# Nanobody design review: a Sphingomonadaceae integrase DNA-binding domain-containing protein

Target, an integrase DNA-binding domain-containing protein from Sphingomonadaceae: MLTDAAVRRIKPRDKAFKTQDMHGMYLLVQPGGGRYWRWDYRHDGKRGTVALGVYPNVSLKEARERRENARKLLEKGINPSSYGKLTRGVAAFRPEIRSPPSPTNG

Starting nanobody, numbered sequentially along the chain: QVQLQESGGGLVQPGGSLRLSCIASGRTFGTFALGWFRQVPGKERTFVSGIVVIDGKIYYVNSVKGRFTISRDRAKNTVYLQMNSLKPEDTAVYYCAARNVDDMKNYWGQGTQVTVSS

Backbone model:
């Protein structure tokens, strides 16, 4: 499990490497210094990977929040790595296919 | 659960600029999509721009590409829409939207009026 301090101290090496957090999330560190949050998961028996953002723009806390939201989509049968591409963002807000909807407040 | 409040609307001349803000409060966990819609009286709300929070990808309707920029300040729980080169056809009530993964519901603000008129 990573800490904020550990993430800040990570140095690039000659080859790309991964530093594990929890639940299949890791920080991928490239030789050029790029640091990328990734989450590996399975969907319908197949491996998937979702890009959760770039450190330090996306903090450890934010990456964990994005992973948890992706995990919840997966629990509902939705492939989190394809969601945005397939919906182009628009369908993320579209109501169900029924009568025209009113705005919904929670 | 989540409550959204828009601000920044107003009256502006064609070619002008406005910046809309949407502050989220209450329960914000589970929000996986954030965006802006607009509505002209007598018509349905239509998509303007959105962010899928999972991977941070940003989307725009074609009519606003190059003119509008969506952004997010995560620390302030705020989403912005910078609107440049405004046209009369951009006149609408603009709504902030959030979609929550826990219930798959859309949450809406009250809207802010944008009027582009000479």
């Amino acid at each position: 499990m990573l800490t904020d301090a550990a993430v800040r101290r990570i140095k690039p090496r000659d080859k790309a490497f991964k530093t594990q957090d929890m639940h299949g999330m890791y920080l991928l560190v490239q030789p050029g210094g790029g640091r990328y949050w990734r989450w590996d998961y399975r969907h319908d028996g197949k491996r998937g990977t979702v890009a959760l953002g770039v450190y330090p723009n996306v903090s450890l806390k934010e990456a964990r929040e994005r992973r948890e939201n992706a995990r919840k989509l997966l629990e509902k049968g939705i492939n989190p790595s394809s969601y945005g591409k397939l919906t182009r963002g628009v369908a993320a807000f579209r109501p169900e296919i029924r009568s025209p909807p009113s705005p919904t407040n929670g | 659960q989540v409550q959204l409040q828009e601000s920044g609307g107003g009256l502006v001349q064609p070619g002008g600029s406005l910046r809309l803000s949407c502050i989220a409060s209450g329960r914000t966990f589970g929000t996986f999509a954030l965006g802006w819609f607009r509505q002209v009286p007598g018509k349905e709300r239509t998509f303007v721009s959105g962010i899928v929070v999972i991977d941070g990808k940003i989307y725009y309707v074609n009519s606003v590409k190059g003119r509008f920029t969506i952004s997010r300040d995560r620390a302030k729980n705020t989403v912005y829409l910078q609107m440049n080169s405004l046209k009369p056809e951009d006149t609408a009530v603009y709504y902030c939207a959030a979609r929550n993964v826990d219930d798959m519901k859309n949450y809406w603000g009250q809207g802010t009026q944008v009027t582009v008129s000479s």

All structures and binding effects described here came from computational prediction rather than laboratory measurement.

## 1. Y59Q

The binder bearing Y59Q was predicted to stick to the target less well than the reference, the best design so far (here the starting nanobody). In CDR2, Y59 had rested against target G84, R88 and G89 and hydrogen-bonded to the G84 backbone. Glutamine bonded to the G84 and G89 backbones, but the ring's packing was gone. That exchange may have been unfavorable in this setting, and the mutation was dropped.

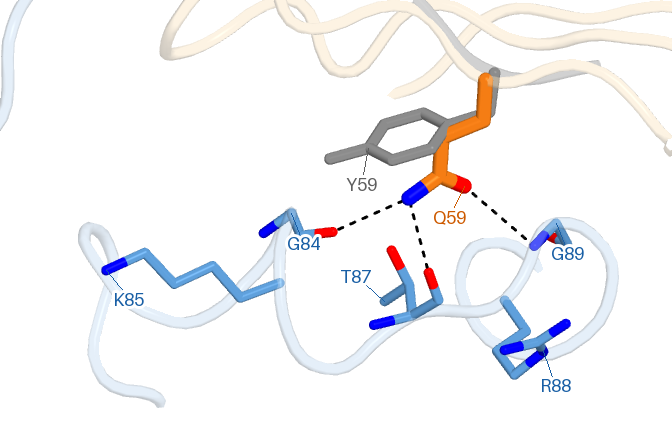
Y59Q near target G84, R88 and G89, with the old side chain gray, the new one orange and target residues blue. Dashes in these pictures mark polar contacts in a single prediction; a bond that most other predictions lack is treated as absent in the text.

## 2. G56D

G56D left the predicted hold on the target tighter. The CDR2 glycine had only grazed target R66, whereas aspartate formed a salt bridge with it. Pairing with this helical arginine apparently outweighed the loss of the hydrogen bond from binder Y59 to the target's G84 backbone. This design became the reference.

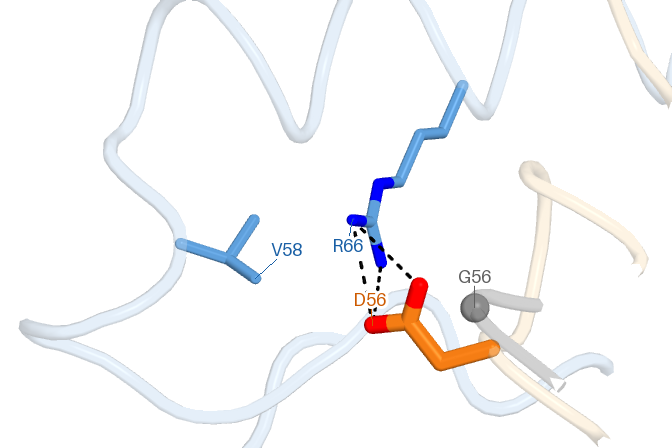
G56D with target V58 and R66.

## 3. I54Y

Carrying I54Y, the binder matched the reference in modelled binding. In CDR2, I54 had lain against target N69, A70 and L73. Tyrosine kept the last two, reached V50, R66 and P80, and hydrogen-bonded to the P80 backbone. Binder T31 gained a backbone hydrogen bond to target N69, while binder V53 lost its own to R66. The gains and losses seemed to cancel, and isoleucine stayed.

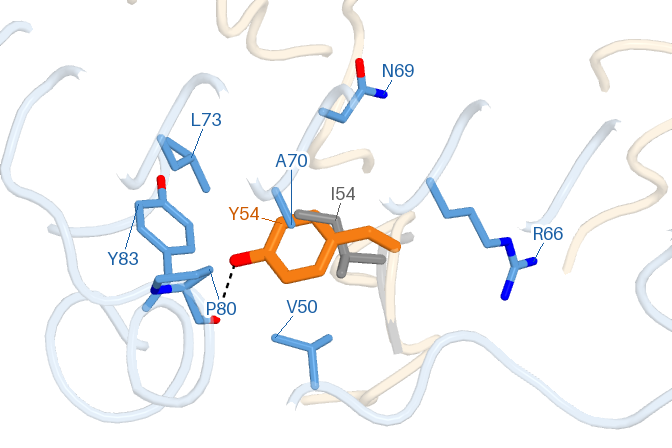
I54Y among target V50, R66, N69, A70, L73 and P80.

## 4. V53T

V53T appeared to help binding in the prediction. Both residues at this CDR2 position hydrogen-bonded to target R66 through their backbone, so the contacts did not explain the gain. Threonine keeps valine's branched shape while adding a hydroxyl, which may suit a polar environment. The reference now carried G56D/V53T.

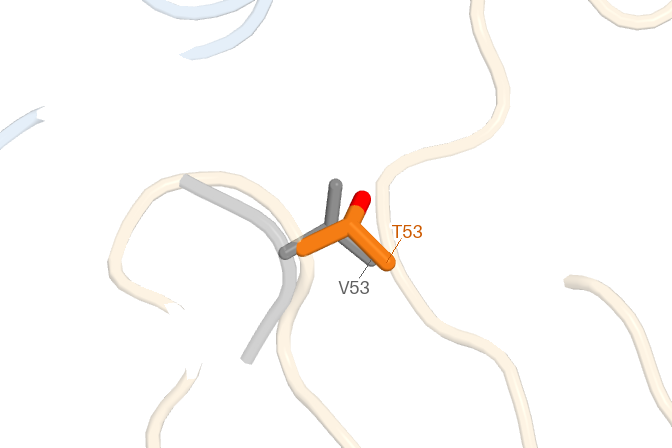
V53T, with no target residue near enough to be drawn.

## 5. D102N

With D102N, the binder was expected to bind the target as before. The salt bridge from this CDR3 aspartate to target K72 became a hydrogen bond, and binder Y59 picked up contact with target K85. A neutral polar partner seemed sufficient for K72, but offered no advantage, so D102 was retained.

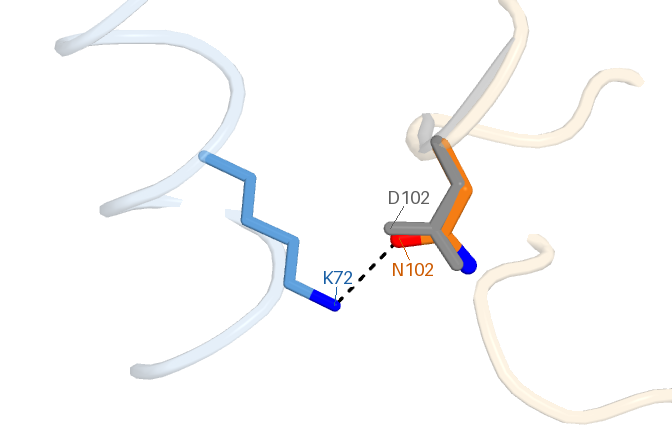
D102N beside target K72.

## 6. K105R

The K105R binder was predicted to stick as well as the reference. The CDR3 lysine had merely brushed target E96, and arginine made similarly faint contact with target G106. Neither formed a salt bridge, which probably explained why exchanging positive side chains mattered little. The reference was unchanged.

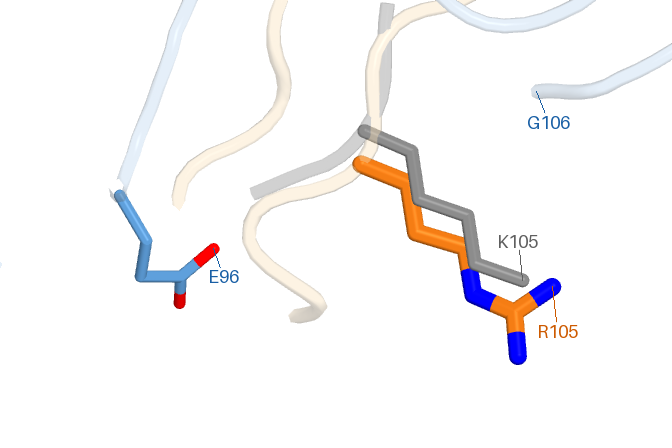
K105R with target E96 and G106.

## 7. R99S

R99S left the computed hold as it was. In CDR3, R99 had hydrogen-bonded to the backbone of target A92 and R94, while serine only skimmed Y83 and F93. Binder V101 gained contact with target K76, but binder Y59 and M104 lost touch with target G89 and L73, respectively. The arginine's bonds apparently added little net benefit, though R99 was kept.

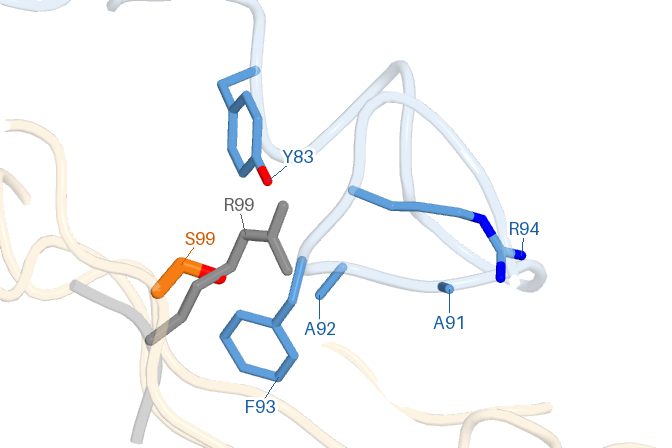
R99S near target Y83, A92, F93 and R94.

## 8. D55L

This design carried D55L and greatly underperformed the reference in predicted binding. The CDR2 aspartate had lightly touched target V50 and A51. Leucine also approached P80 and Y83 without settling against any of them, and binder R74 lost its hydrogen bond to the target's N57 backbone. These changes hardly accounted for so large a drop; aspartate may have supported the loop's shape. D55 stayed.

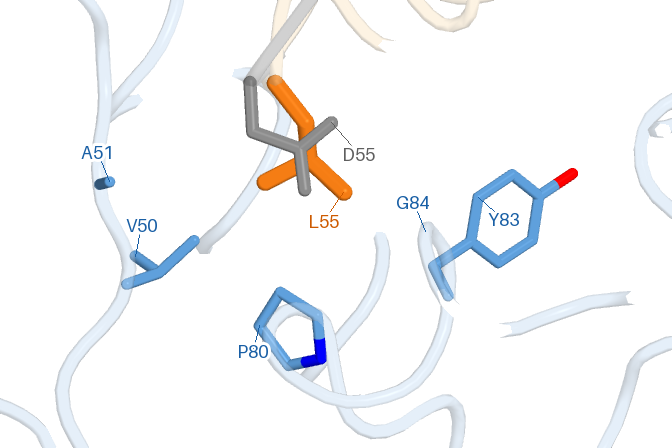
D55L near target V50, A51, P80 and Y83.

## 9. D56V

D56V seemed to hurt modelled binding severely. Valine could not reproduce the salt bridge to target R66 and made only marginal contact with it. A branched, nonpolar side chain was probably a poor neighbor for that charge, and may also have strained a loop position that began as glycine. The mutation was discarded.

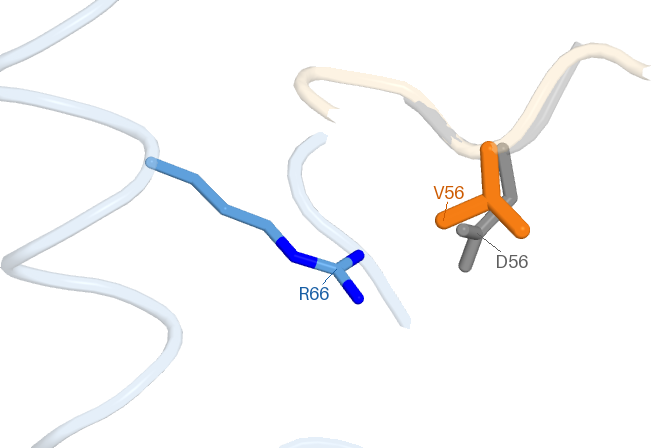
D56V beside target R66.

## 10. D56N

With D56N, the binder was predicted to bind less readily. Asparagine preserved aspartate's size and remained polar, yet the salt bridge to target R66 dwindled to a glancing contact. Together with the glycine and valine results, this pointed to negative charge as the useful feature. D56 was kept.

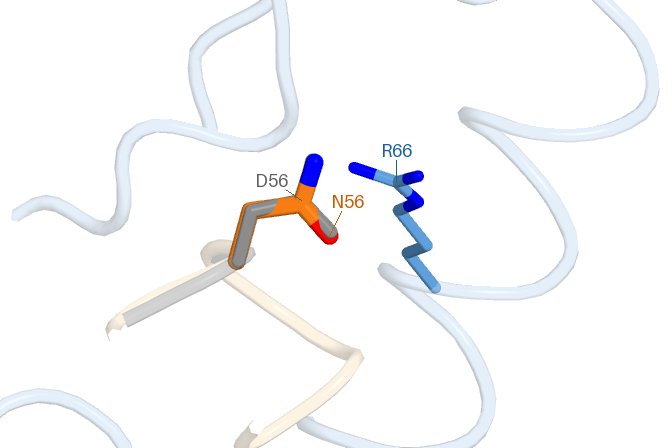
D56N beside target R66.

## 11. K105G

The binder bearing K105G was expected to stick as well as the reference. Glycine gave up the lysine's faint contact with target E96. Binder N106 lost its hydrogen bond and packing with target F93, and binder Y59 parted from target G89, while binder V52 gained contact with target Y83. The interface seemed to absorb these shifts, and the reference stood.

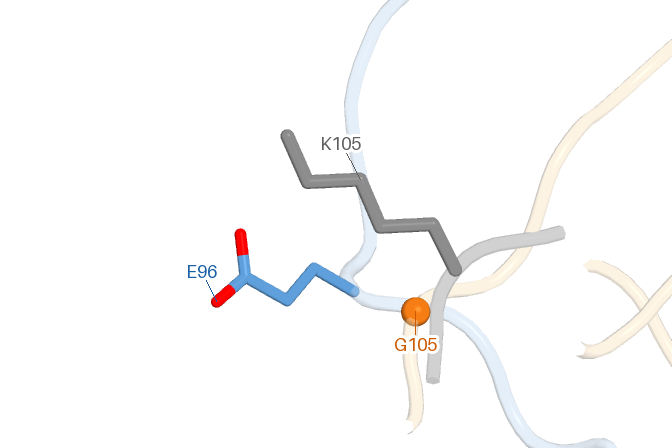
K105G near target E96.

## 12. D102M

D102M left the predicted hold far looser. Aspartate had formed a salt bridge with target K72, but with methionine the binder could not be placed reliably, so no new contacts could be read. Since asparagine had been tolerated, the likely problem was replacing a short polar group with a longer, hydrophobic one beside the lysine. D102 remained.

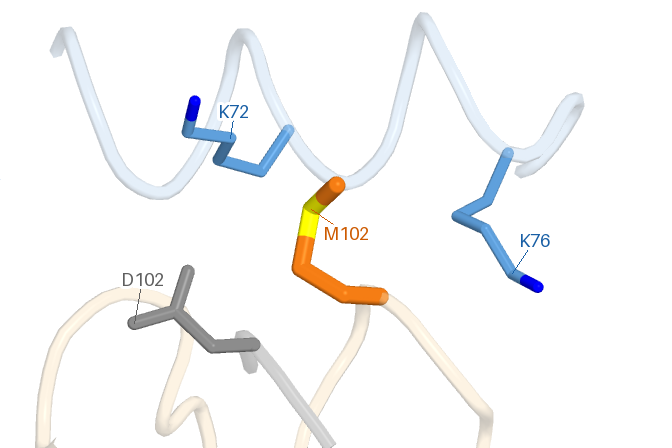
D102M with target K72 and K76.

## 13. F32Y

Carrying F32Y, the binder equalled the reference in computed binding. Both rings at this CDR1 position nestled against target L73 and Y83. The added hydroxyl found no hydrogen-bond partner on the target, suggesting that the ring supplied the useful contact. Phenylalanine was retained.

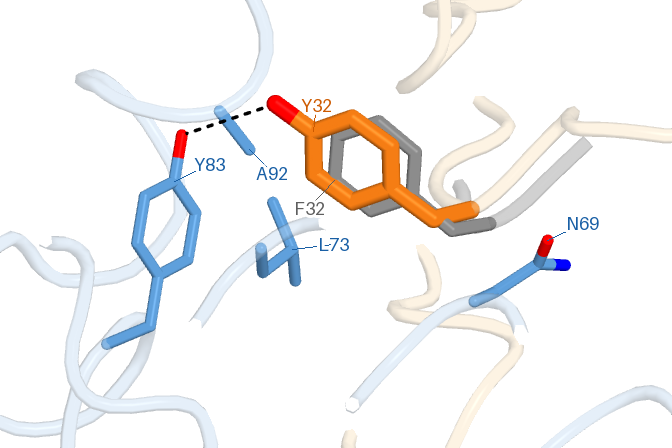
F32Y against target L73 and Y83.

## 14. L34Y

L34Y looked binding-neutral in the prediction. The CDR1 leucine had been at the fringe of target F93, and tyrosine made no consistent target contact. Binder Y59 and A97 lost their packing with target G89 and F93, respectively, at no evident cost. Position 34 appeared peripheral, and leucine stayed.

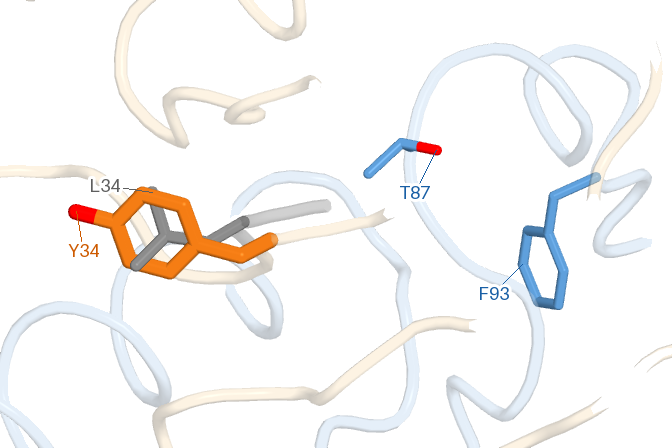
L34Y near target T87 and F93.

## 15. Y59A

With Y59A, the binder was predicted to bind as before. Tyrosine had covered target G84, R88 and G89 and hydrogen-bonded to the K85 backbone, whereas alanine scarcely reached T87 and G89. The ring was therefore apparently dispensable here. The earlier Y59Q penalty might have reflected glutamine itself or the different reference; the contacts did not settle this. Y59 was kept.

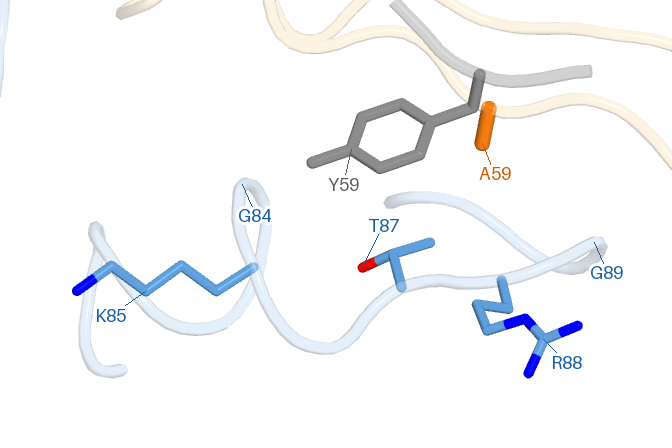
Y59A near target G84, K85, T87, R88 and G89.

## 16. F32N

The F32N binder was predicted to stick far less well than the reference. Asparagine made only fleeting contact with target L73, Y83 and T87, and binder M104 also came away from L73. With tyrosine tolerated, this suggested that the L73 and Y83 patch needed a large ring that a small amide could not replace. F32 stayed.

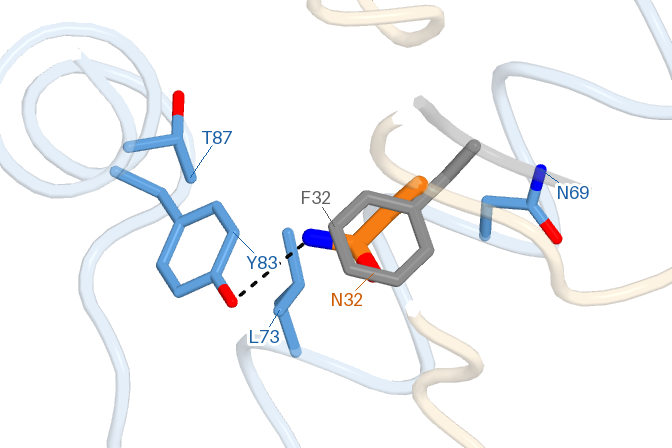
F32N near target L73, Y83 and T87.

## 17. L34F

L34F left the modelled hold unchanged. Like leucine, phenylalanine only grazed target F93, although binder R99 gained a hydrogen bond to target Y83. As with tyrosine, extra bulk apparently added no useful packing, and the mutation was not adopted.

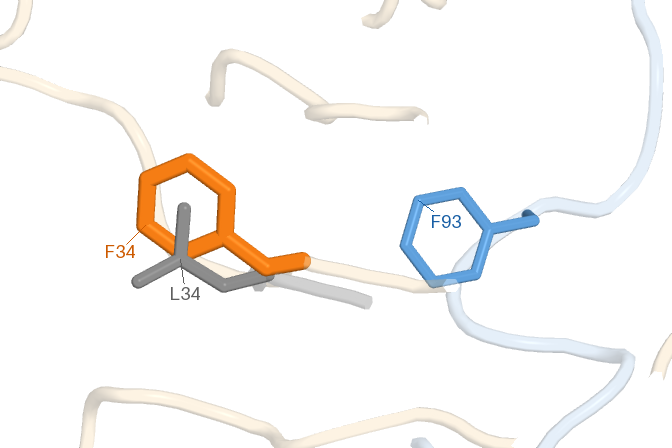
L34F near target F93.

## 18. K105H

The design carrying K105H matched the reference in predicted binding. Histidine lost the lysine's slight touch on target E96 and found no lasting replacement. As with arginine and glycine, the side chain seemed to matter little, and K105 was retained.

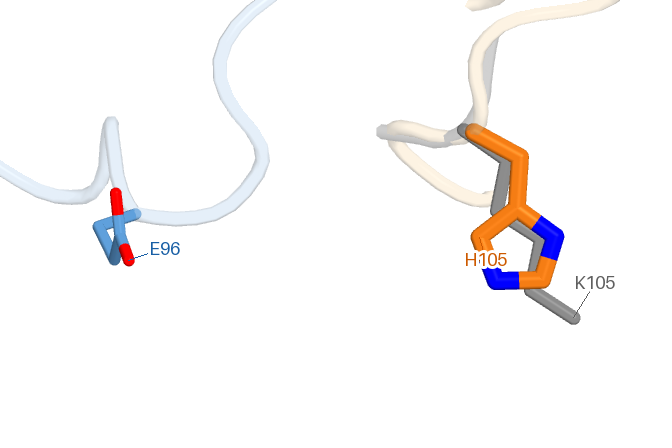
K105H near target E96.

## The best design and what the target favors

The best design carried G56D/V53T and was predicted to bind far better than the starting nanobody, with moderate confidence in the modelled interface.

Final sequence: QVQLQESGGGLVQPGGSLRLSCIASGRTFGTFALGWFRQVPGKERTFVSGIVTIDDKIYYVNSVKGRFTISRDRAKNTVYLQMNSLKPEDTAVYYCAARNVDDMKNYWGQGTQVTVSS

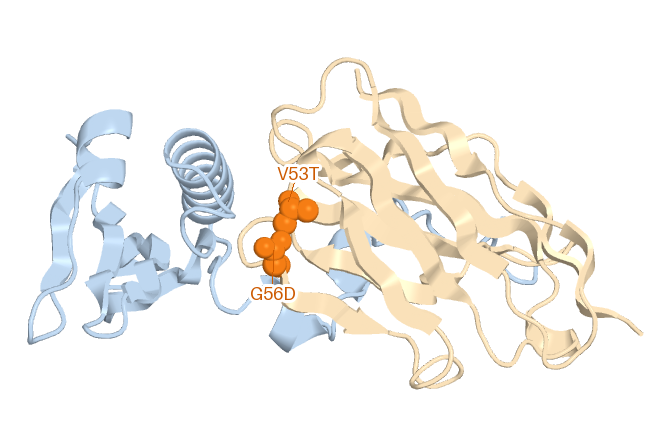
The final complex, with the target pale blue, the binder pale orange and the side chains changed from the start as orange spheres.

The predictions favored three features of the binder most clearly: a negative charge at 56 facing target R66, an aromatic ring at 32 against target L73 and Y83, and a short polar side chain, aspartate or asparagine, at 102 beside target K72. They also preferred threonine to valine at 53 and aspartate to leucine at 55, for less certain reasons.

In the final model, binder I54, V101 and M104 also gathered around target L73. Binder A33, F37, F47, A97 and N106 surrounded target F93, and binder R74 formed a salt bridge with target E62. Of these, only position 54 was varied, and it accepted tyrosine. The substitutions tried at 34, 99 and 105, and alanine at 59, made little predicted difference.

The predictions argued against glutamine at 59, at least in the starting nanobody, and against removing the charge at 56. They most strongly disfavored a small polar residue at 32 and the hydrophobic replacements tried at 55, 56 and 102.